# A minibinder against the Amigovirus tail terminator

The target is the tail terminator of Amigovirus, or possibly one domain of it. Its binding site spans several strands and the neighbouring loops.

Target sequence: MSAYTAAKEVYEHIKAGVPNADIFDESVPDDNEMPLIPGTATIKPHATISFGGLVKGPKKNDGIAGAKLNGREMDIVVRAVANNPNDCRNLLDRIDKLLLGFEPTNCGEVDSALYGSTGQVSGLGKPSRFAGVNVYTTTVNSDVFVP

The starting binder had 70 residues and faced the site mainly with helices 2 and 3.

Starting sequence: SDDDVDELIREIRDQSGSLKDLFRFLRNRFGDSGLYRRYEQAILTYLAESGGASMDEALEAVREAMRADQ

The predicted pose of the binder on its target:
């Protein structure tokens, strides 16, 4: 399973689970392209899902002897934006519930990459909006042989 | 010093291939401490402003925060 396929599954899972927010794959809307609540100048809740990572070199002899250690970690960055901090936090929380424990095909369960904190929201410039980030990870199996 | 910060950033870059590794390195180095929390927050703030997932951008956020602490 390639990292592209795992990333696509994560993106589609989030998009299906929050149908009333605009979910973007890797793209961050420019200031003049932000989704607005129809008929207003109010920024609609939206999120960008970005992917990165892949751990340098698998560890030898991690755990059970003879296990293939070619798994690589994929970071999942969820950046939520809304016109107020509560809506931003709510979107982050909804996505958090969708992601924790989700298991993309041939991947480990998605878990938080943050130690004891959720991402805080902060105000951005103009137009006035709030953004927050949570970071998650999964192990993507790139190569599996079972003799 | 700025040289000490640059050396530490170089070490982190050499040992970390992912944001998870970056957070782990910082937590192991600084513990569950105010310094760790400041560096974690610097990364998250930068990611929120940029929208990316780049290790290099995250490391720059850490570099800036460390230099501000001196």
């Amino acid at each position: 399973m390639s990292a592209y396929t795992a990333a696509k599954e994560v993106y589609e899972h989030i998009k299906a689970g929050v149908p009333n927010a605009d979910i973007f794959d890797e793209s961050v809307p420019d200031d003049n392209e932000m989704p607005l609540i129809p008929g207003t100048a109010t920024i609609k809740p939206h999120a960008t899902i970005s992917f990165g990572g892949l751990v340098k070199g698998p560890k030898k002899n991690d755990g059970i002897a003879g296990a293939k250690l070619n798994g690589r970690e994929m970071d999942i960055v969820v950046r939520a934006v809304a016109n107020n901090p509560n809506d931003c936090r709510n979107l982050l929380d909804r996505i958090d519930k969708l992601l924790l424990g989700f298991e993309p095909t041939n991947c480990g369960e998605v878990d938080s990459a943050l130690y004891g904190s959720t991402g805080q929201v902060s105000g951005l410039g103009k137009p006035s909006r709030f953004a927050g980030v949570n970071v998650y990870t999964t192990t993507v199996n790139s190569d599996v042989f079972v003799p | 010093s700025d040289d000490d910060v640059d050396e530490l950033i170089r070490e982190i870059r050499d040992q970390s291939g992912s944001l998870k590794d970056l957070f782990r390195f910082l937590r192991n180095r600084f513990g569950d401490s105010g310094l760790y929390r400041r560096y974690e927050q610097a990364i998250l703030t930068y990611l929120a402003e940029s929208g990316g997932a780049s290790m290099d951008e995250a490391l720059e956020a850490v570099r800036e925060a460390m230099r501000a602490d001196q």

All structures and effects described here were computed, with designs judged at the predicted interface, and none was measured. Each step was made on, and compared with, the baseline: the best design up to that point.

## The binder's loops and the end of helix 1

The first step, Ala53Leu, was predicted to be severely damaging. In the loop after helix 3, the alanine had grazed target Ser50, Phe51, Gly52 and Val77. With leucine, the binder could not be placed reliably, so the larger side chain may have been hard to accommodate in the original orientation.

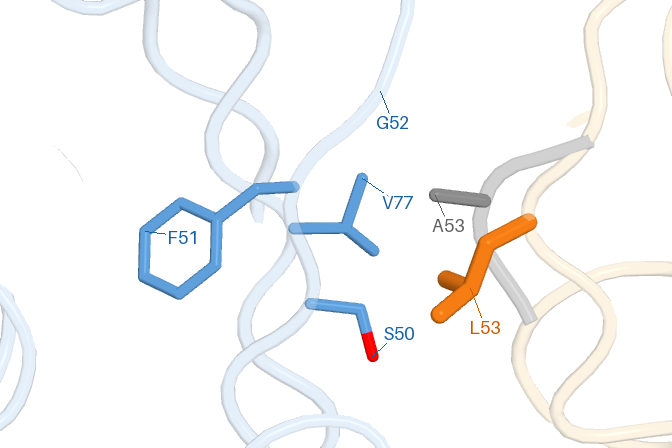
Ala53Leu beside target Ser50, Phe51, Gly52 and Val77, with the old side chain gray, the new one orange and target residues blue. These views use one predicted model apiece and draw its polar contacts as dashes; the text counts only contacts that most of the models share.

Asp14Glu, in helix 1, left the ranking essentially unchanged. The aspartate had a backbone hydrogen bond with target Lys56, whereas glutamate made no consistent contact, suggesting that the bond contributed little.

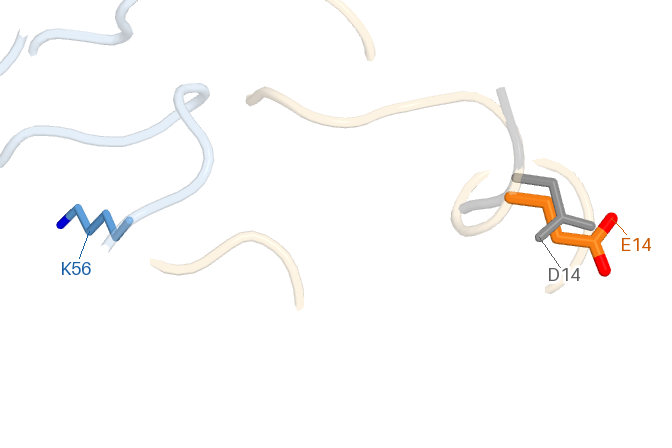
Asp14Glu near target Lys56.

Ser18Gly, in the loop before helix 2, was predicted to be tolerated. Serine had rested against target Gly53, and glycine only brushed target Asp75. Binder Lys20 also stopped packing against target Glu73, without evident cost.

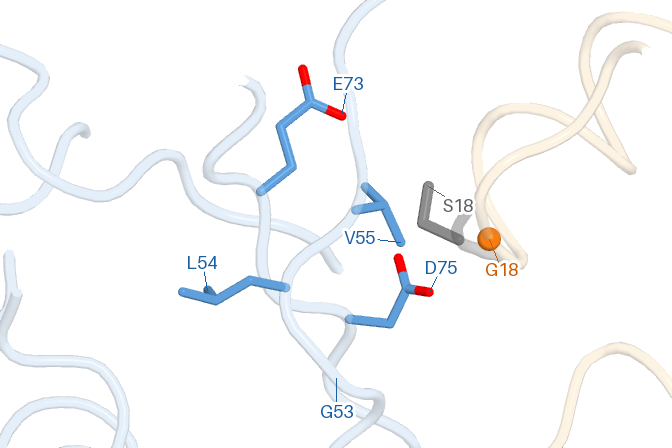
Ser18Gly with target Gly53, Val55, Glu73 and Asp75.

## Helices 2 and 3 across the site

Leu19Lys came out far behind in the prediction. At the start of helix 2, the leucine had nestled against target Asp75 and Val135, with a backbone hydrogen bond to Asp75. Lysine gave no dependable binding mode. Despite the nearby acid, this spot probably needed a hydrophobic side chain to cover the valine.

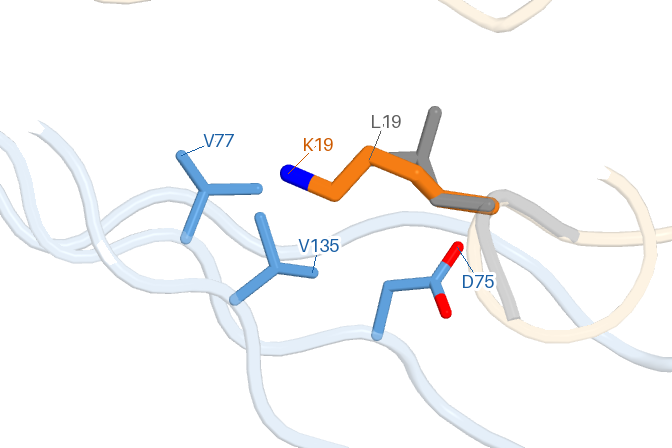
Leu19Lys, overlaid on the earlier design's pose, with target Asp75, Val77 and Val135.

Glu40Met, in helix 3, ranked level with the baseline. Glutamate had skimmed target Leu114, Tyr115 and Ser117, and methionine settled against Ser117. Binder Gln41 gained a hydrogen bond to the target Gln120 backbone and binder Leu44 reached target Val133, but binder Tyr36 left target Tyr115. These gains and losses may have cancelled.

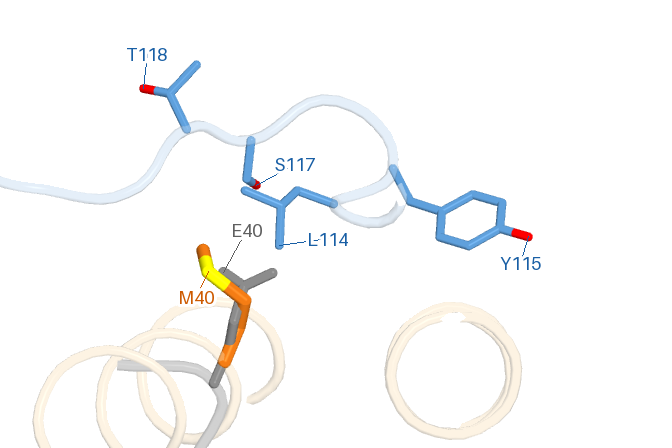
Glu40Met with target Leu114, Tyr115, Ser117 and Thr118.

Leu19Asn together with Arg24Val, both in helix 2, was expected to reduce affinity sharply. No reliable complex emerged. Binder Arg24 had only lightly contacted target Glu73 and Tyr115, so replacing the well-packed leucine with another polar residue was the likelier cause, although this step could not separate the changes.

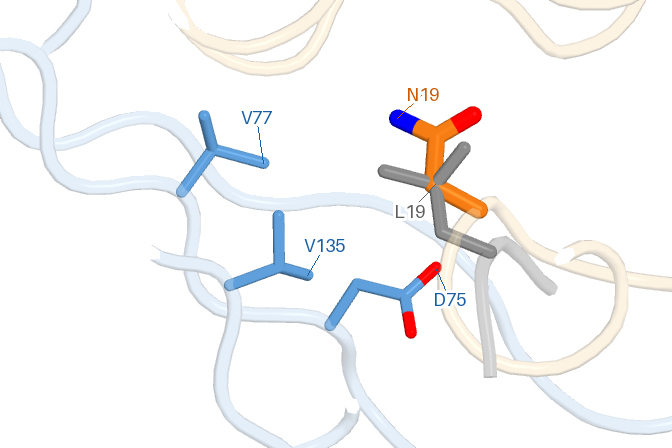
Leu19Asn, overlaid on the earlier design's pose, with target Asp75, Val77 and Val135.

Leu44Tyr, in helix 3, made no real difference to the prediction. Leucine had leaned on target Leu114, while tyrosine lay against target Val133. Binder Ala53 gained packing with target Phe51, but binder Arg27 and Tyr36 lost target Tyr115, and binder Lys20 lost its packing with target Glu73. The ring apparently fitted at the price of contacts elsewhere.

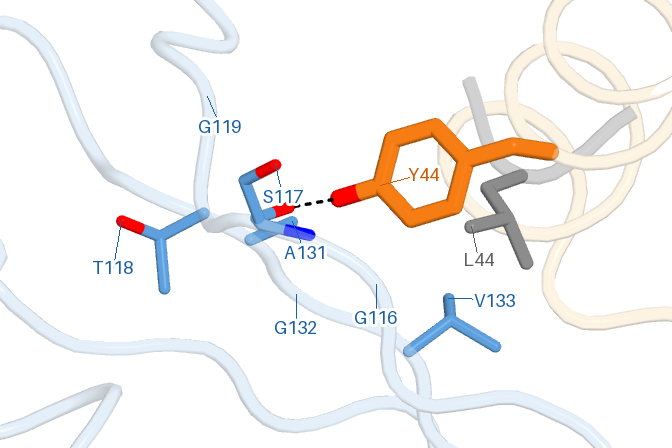
Leu44Tyr with target Gly116 to Gly119 and Ala131 to Val133.

Lys20Gln, in helix 2, combined with Ala53Leu ranked lower. Lysine had formed a salt bridge with target Glu73, made a backbone hydrogen bond with Asp75, and lain along Ala113 and Thr137. Glutamine held only Thr137, by packing and a hydrogen bond. Leu53 found room against target Ser50 and Val77, but in a shifted pose. Binder Arg24 now paired with target Glu73, while binder Phe23 left target Ala113, and binder Arg27 and Tyr36 left target Tyr115. Since Ala53Leu had been harmful alone, the setback could not be assigned to glutamine.

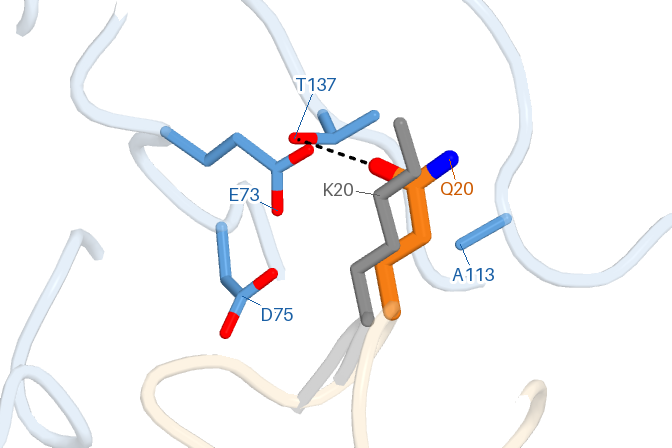
Lys20Gln with target Glu73, Asp75, Ala113 and Thr137.

## The outer edges of the interface

Asp14Tyr was predicted to be tolerated. Like glutamate earlier, tyrosine gave up the backbone hydrogen bond with target Lys56 and found no lasting partner. That such different side chains behaved alike suggested a peripheral position.

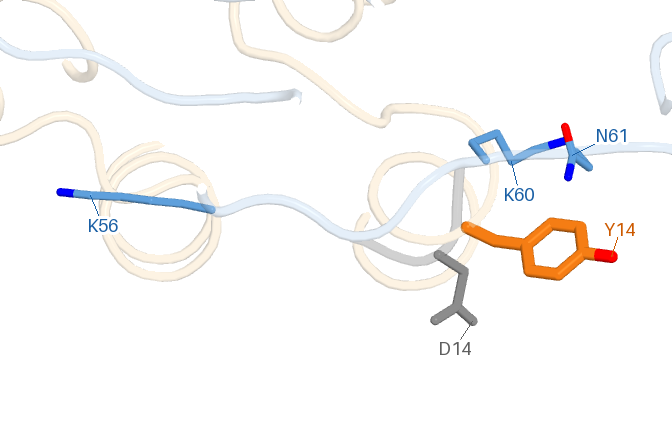
Asp14Tyr near target Lys56, Lys60 and Asn61.

Glu49Val, late in helix 3, came out neither ahead nor behind. Both side chains merely grazed target Arg79 and Leu124, so the acid had probably gained little from the nearby arginine. New packing between binder Glu40 and target Leu114 brought no net benefit.

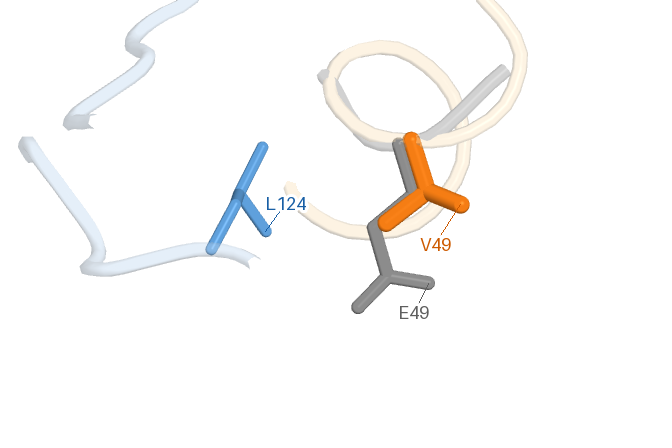
Glu49Val beside target Leu124.

## Helix 2, from target Glu73 to Val135

Asp21Gln came out ahead in the prediction and became the baseline. The aspartate had sat close to target Glu73, placing like charges together. Neutral glutamine hydrogen-bonded to the backbone of target Lys56 instead, and binder Glu40 gained packing against target Leu114. Binder Lys20 lost its salt bridge and packing with Glu73, so relief of repulsion and the new contacts apparently outweighed that pairing.

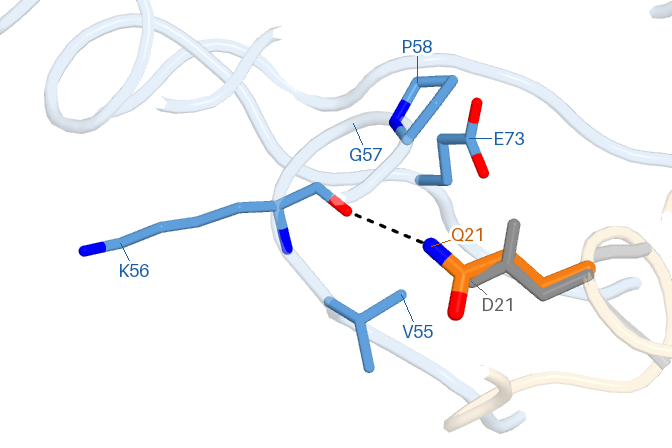
Asp21Gln with target Val55, Lys56, Gly57, Pro58 and Glu73.

On this new baseline, Leu19Val was expected to reduce affinity. Valine kept the backbone hydrogen bond and the packing with target Asp75 and Val135, and also touched target Gly53 and Leu54. The contacts did not explain the decline. Perhaps a shorter, β-branched side chain filled the space less well or suited the helix less, making hydrophobicity alone insufficient.

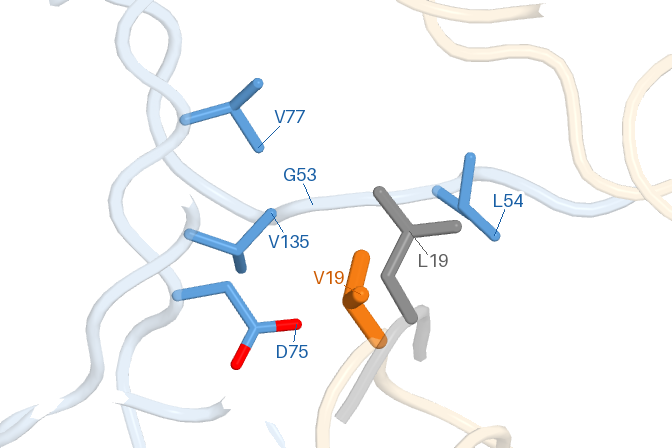
Leu19Val with target Gly53, Leu54, Asp75, Val77 and Val135.

Arg24Asp ranked higher and was carried forward. The long arginine had made only glancing contact with target Pro58, Glu73 and Tyr115. Aspartate hydrogen-bonded to Tyr115, plausibly because a short carboxylate was well placed to accept a bond from the tyrosine hydroxyl.

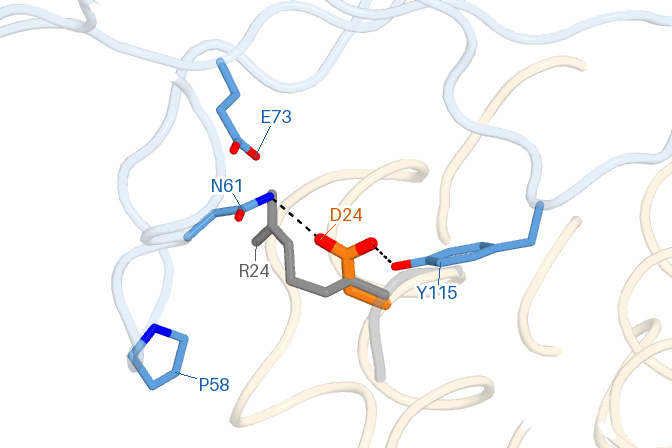
Arg24Asp with target Pro58, Asn61, Glu73 and Tyr115.

## Around the target's Tyr115 loop

Tyr36Leu with Arg37Asn, both in helix 3, was predicted to be damaging. The tyrosine had rested against target Tyr115, and the arginine had skimmed Tyr115, Gly116 and Ser117. Neither replacement kept a consistent contact. The binder shifted, and its Phe23, Asp24 and Arg27 all lost Tyr115. New contacts, including a hydrogen bond from binder Arg27 to the target Ala113 backbone, did not compensate. Losing the aromatic ring was a plausible cause, but neither change was tested alone.

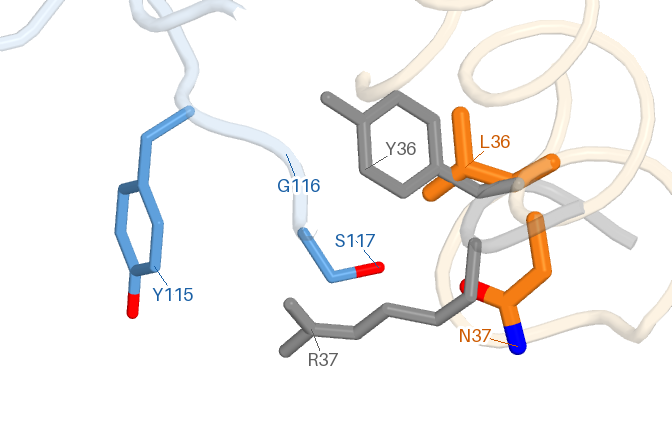
Tyr36Leu and Arg37Asn with target Tyr115, Gly116 and Ser117.

Phe23Gln, in helix 2, ranked far lower. Phenylalanine had covered a largely hydrophobic patch of target Ala113, Leu114, Tyr115 and Val135. Glutamine kept Leu114 and hydrogen-bonded to the Ala113 backbone, but the pose moved, and binder Asp24, Arg27 and Tyr36 came away from target Tyr115. The ring seemed to seat the helix in a way that a polar bond could not replace.

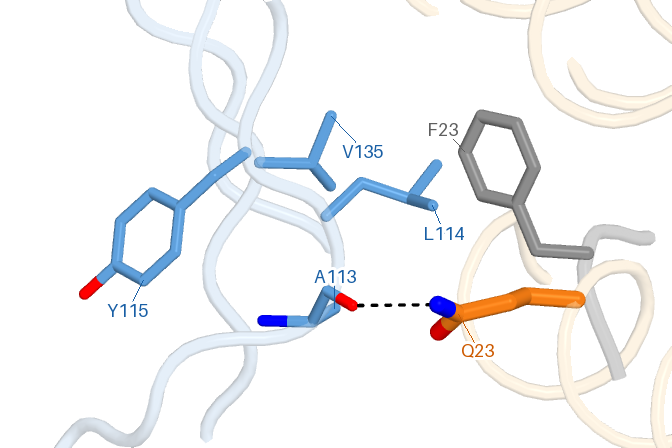
Phe23Gln with target Ala113, Leu114, Tyr115 and Val135.

Glu40Asp with Leu47Met, both in helix 3, was predicted to be advantageous, and both changes were kept. In this baseline, the glutamate had touched target Leu114 and hydrogen-bonded to Ser117 and the Tyr115 backbone. Aspartate retained the Ser117 bond and sat snugly against that residue. Methionine kept leucine's contact with target Val133 and added a backbone hydrogen bond with target Arg79.

Nearby, binder Tyr36 and Gln41 gained hydrogen bonds to the backbones of target Tyr115 and Thr118, respectively. Binder Leu44 reached target Val133, although binder Phe23 lost target Tyr115. Helix 3 may have seated more closely, but the credit could not be divided between the changes.

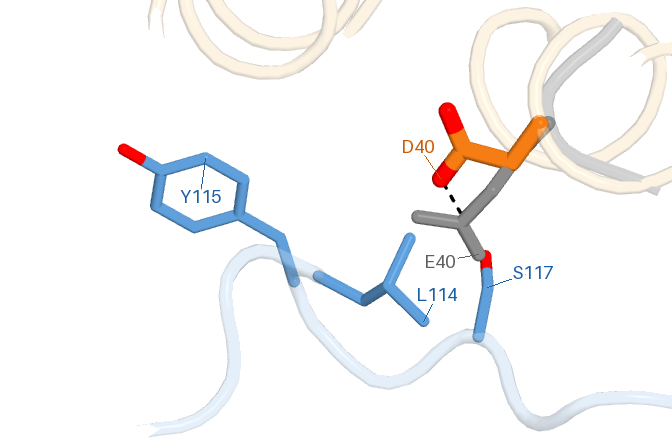
Glu40Asp with target Leu114, Tyr115 and Ser117.

## The whole interface

The best design carried Asp21Gln, Arg24Asp, Glu40Asp and Leu47Met. It ranked far higher than the start, and its interface was predicted with confidence.

Final sequence: SDDDVDELIREIRDQSGSLKQLFDFLRNRFGDSGLYRRYDQAILTYMAESGGASMDEALEAVREAMRADQ

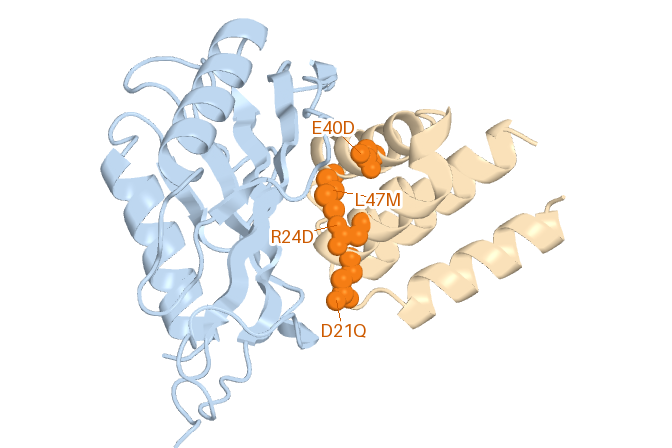
The final complex, with the target pale blue, the binder pale orange and side chains that differ from the start as orange spheres.

The predictions favored a hydrophobic centre, with binder Leu19 and Phe23 over target Val135 and the Ala113–Leu114 patch. Binder Leu44, Met47 and Ala48 extended it across target Ala131 to Val133, while binder Lys20 lay against target Ala113 and Thr137.

Around the target's Tyr115 loop, they favored packing combined with well-placed hydrogen bonds. Binder Asp24, Arg27 and Tyr36 surrounded the tyrosine, and binder Asp40 and Gln41 held target Ser117 and Thr118. Near target Glu73, neutral glutamine was preferred to aspartate at binder position 21, even though its bond to target Lys56 was not among the final contacts.

The predictions disfavored polar side chains at binder positions 19 and 23, valine at 19, leucine in place of the small Ala53, and replacing Tyr36 and Arg37 together. Binder positions 14, 18 and 49 accepted the changes tried, but offered no predicted gain.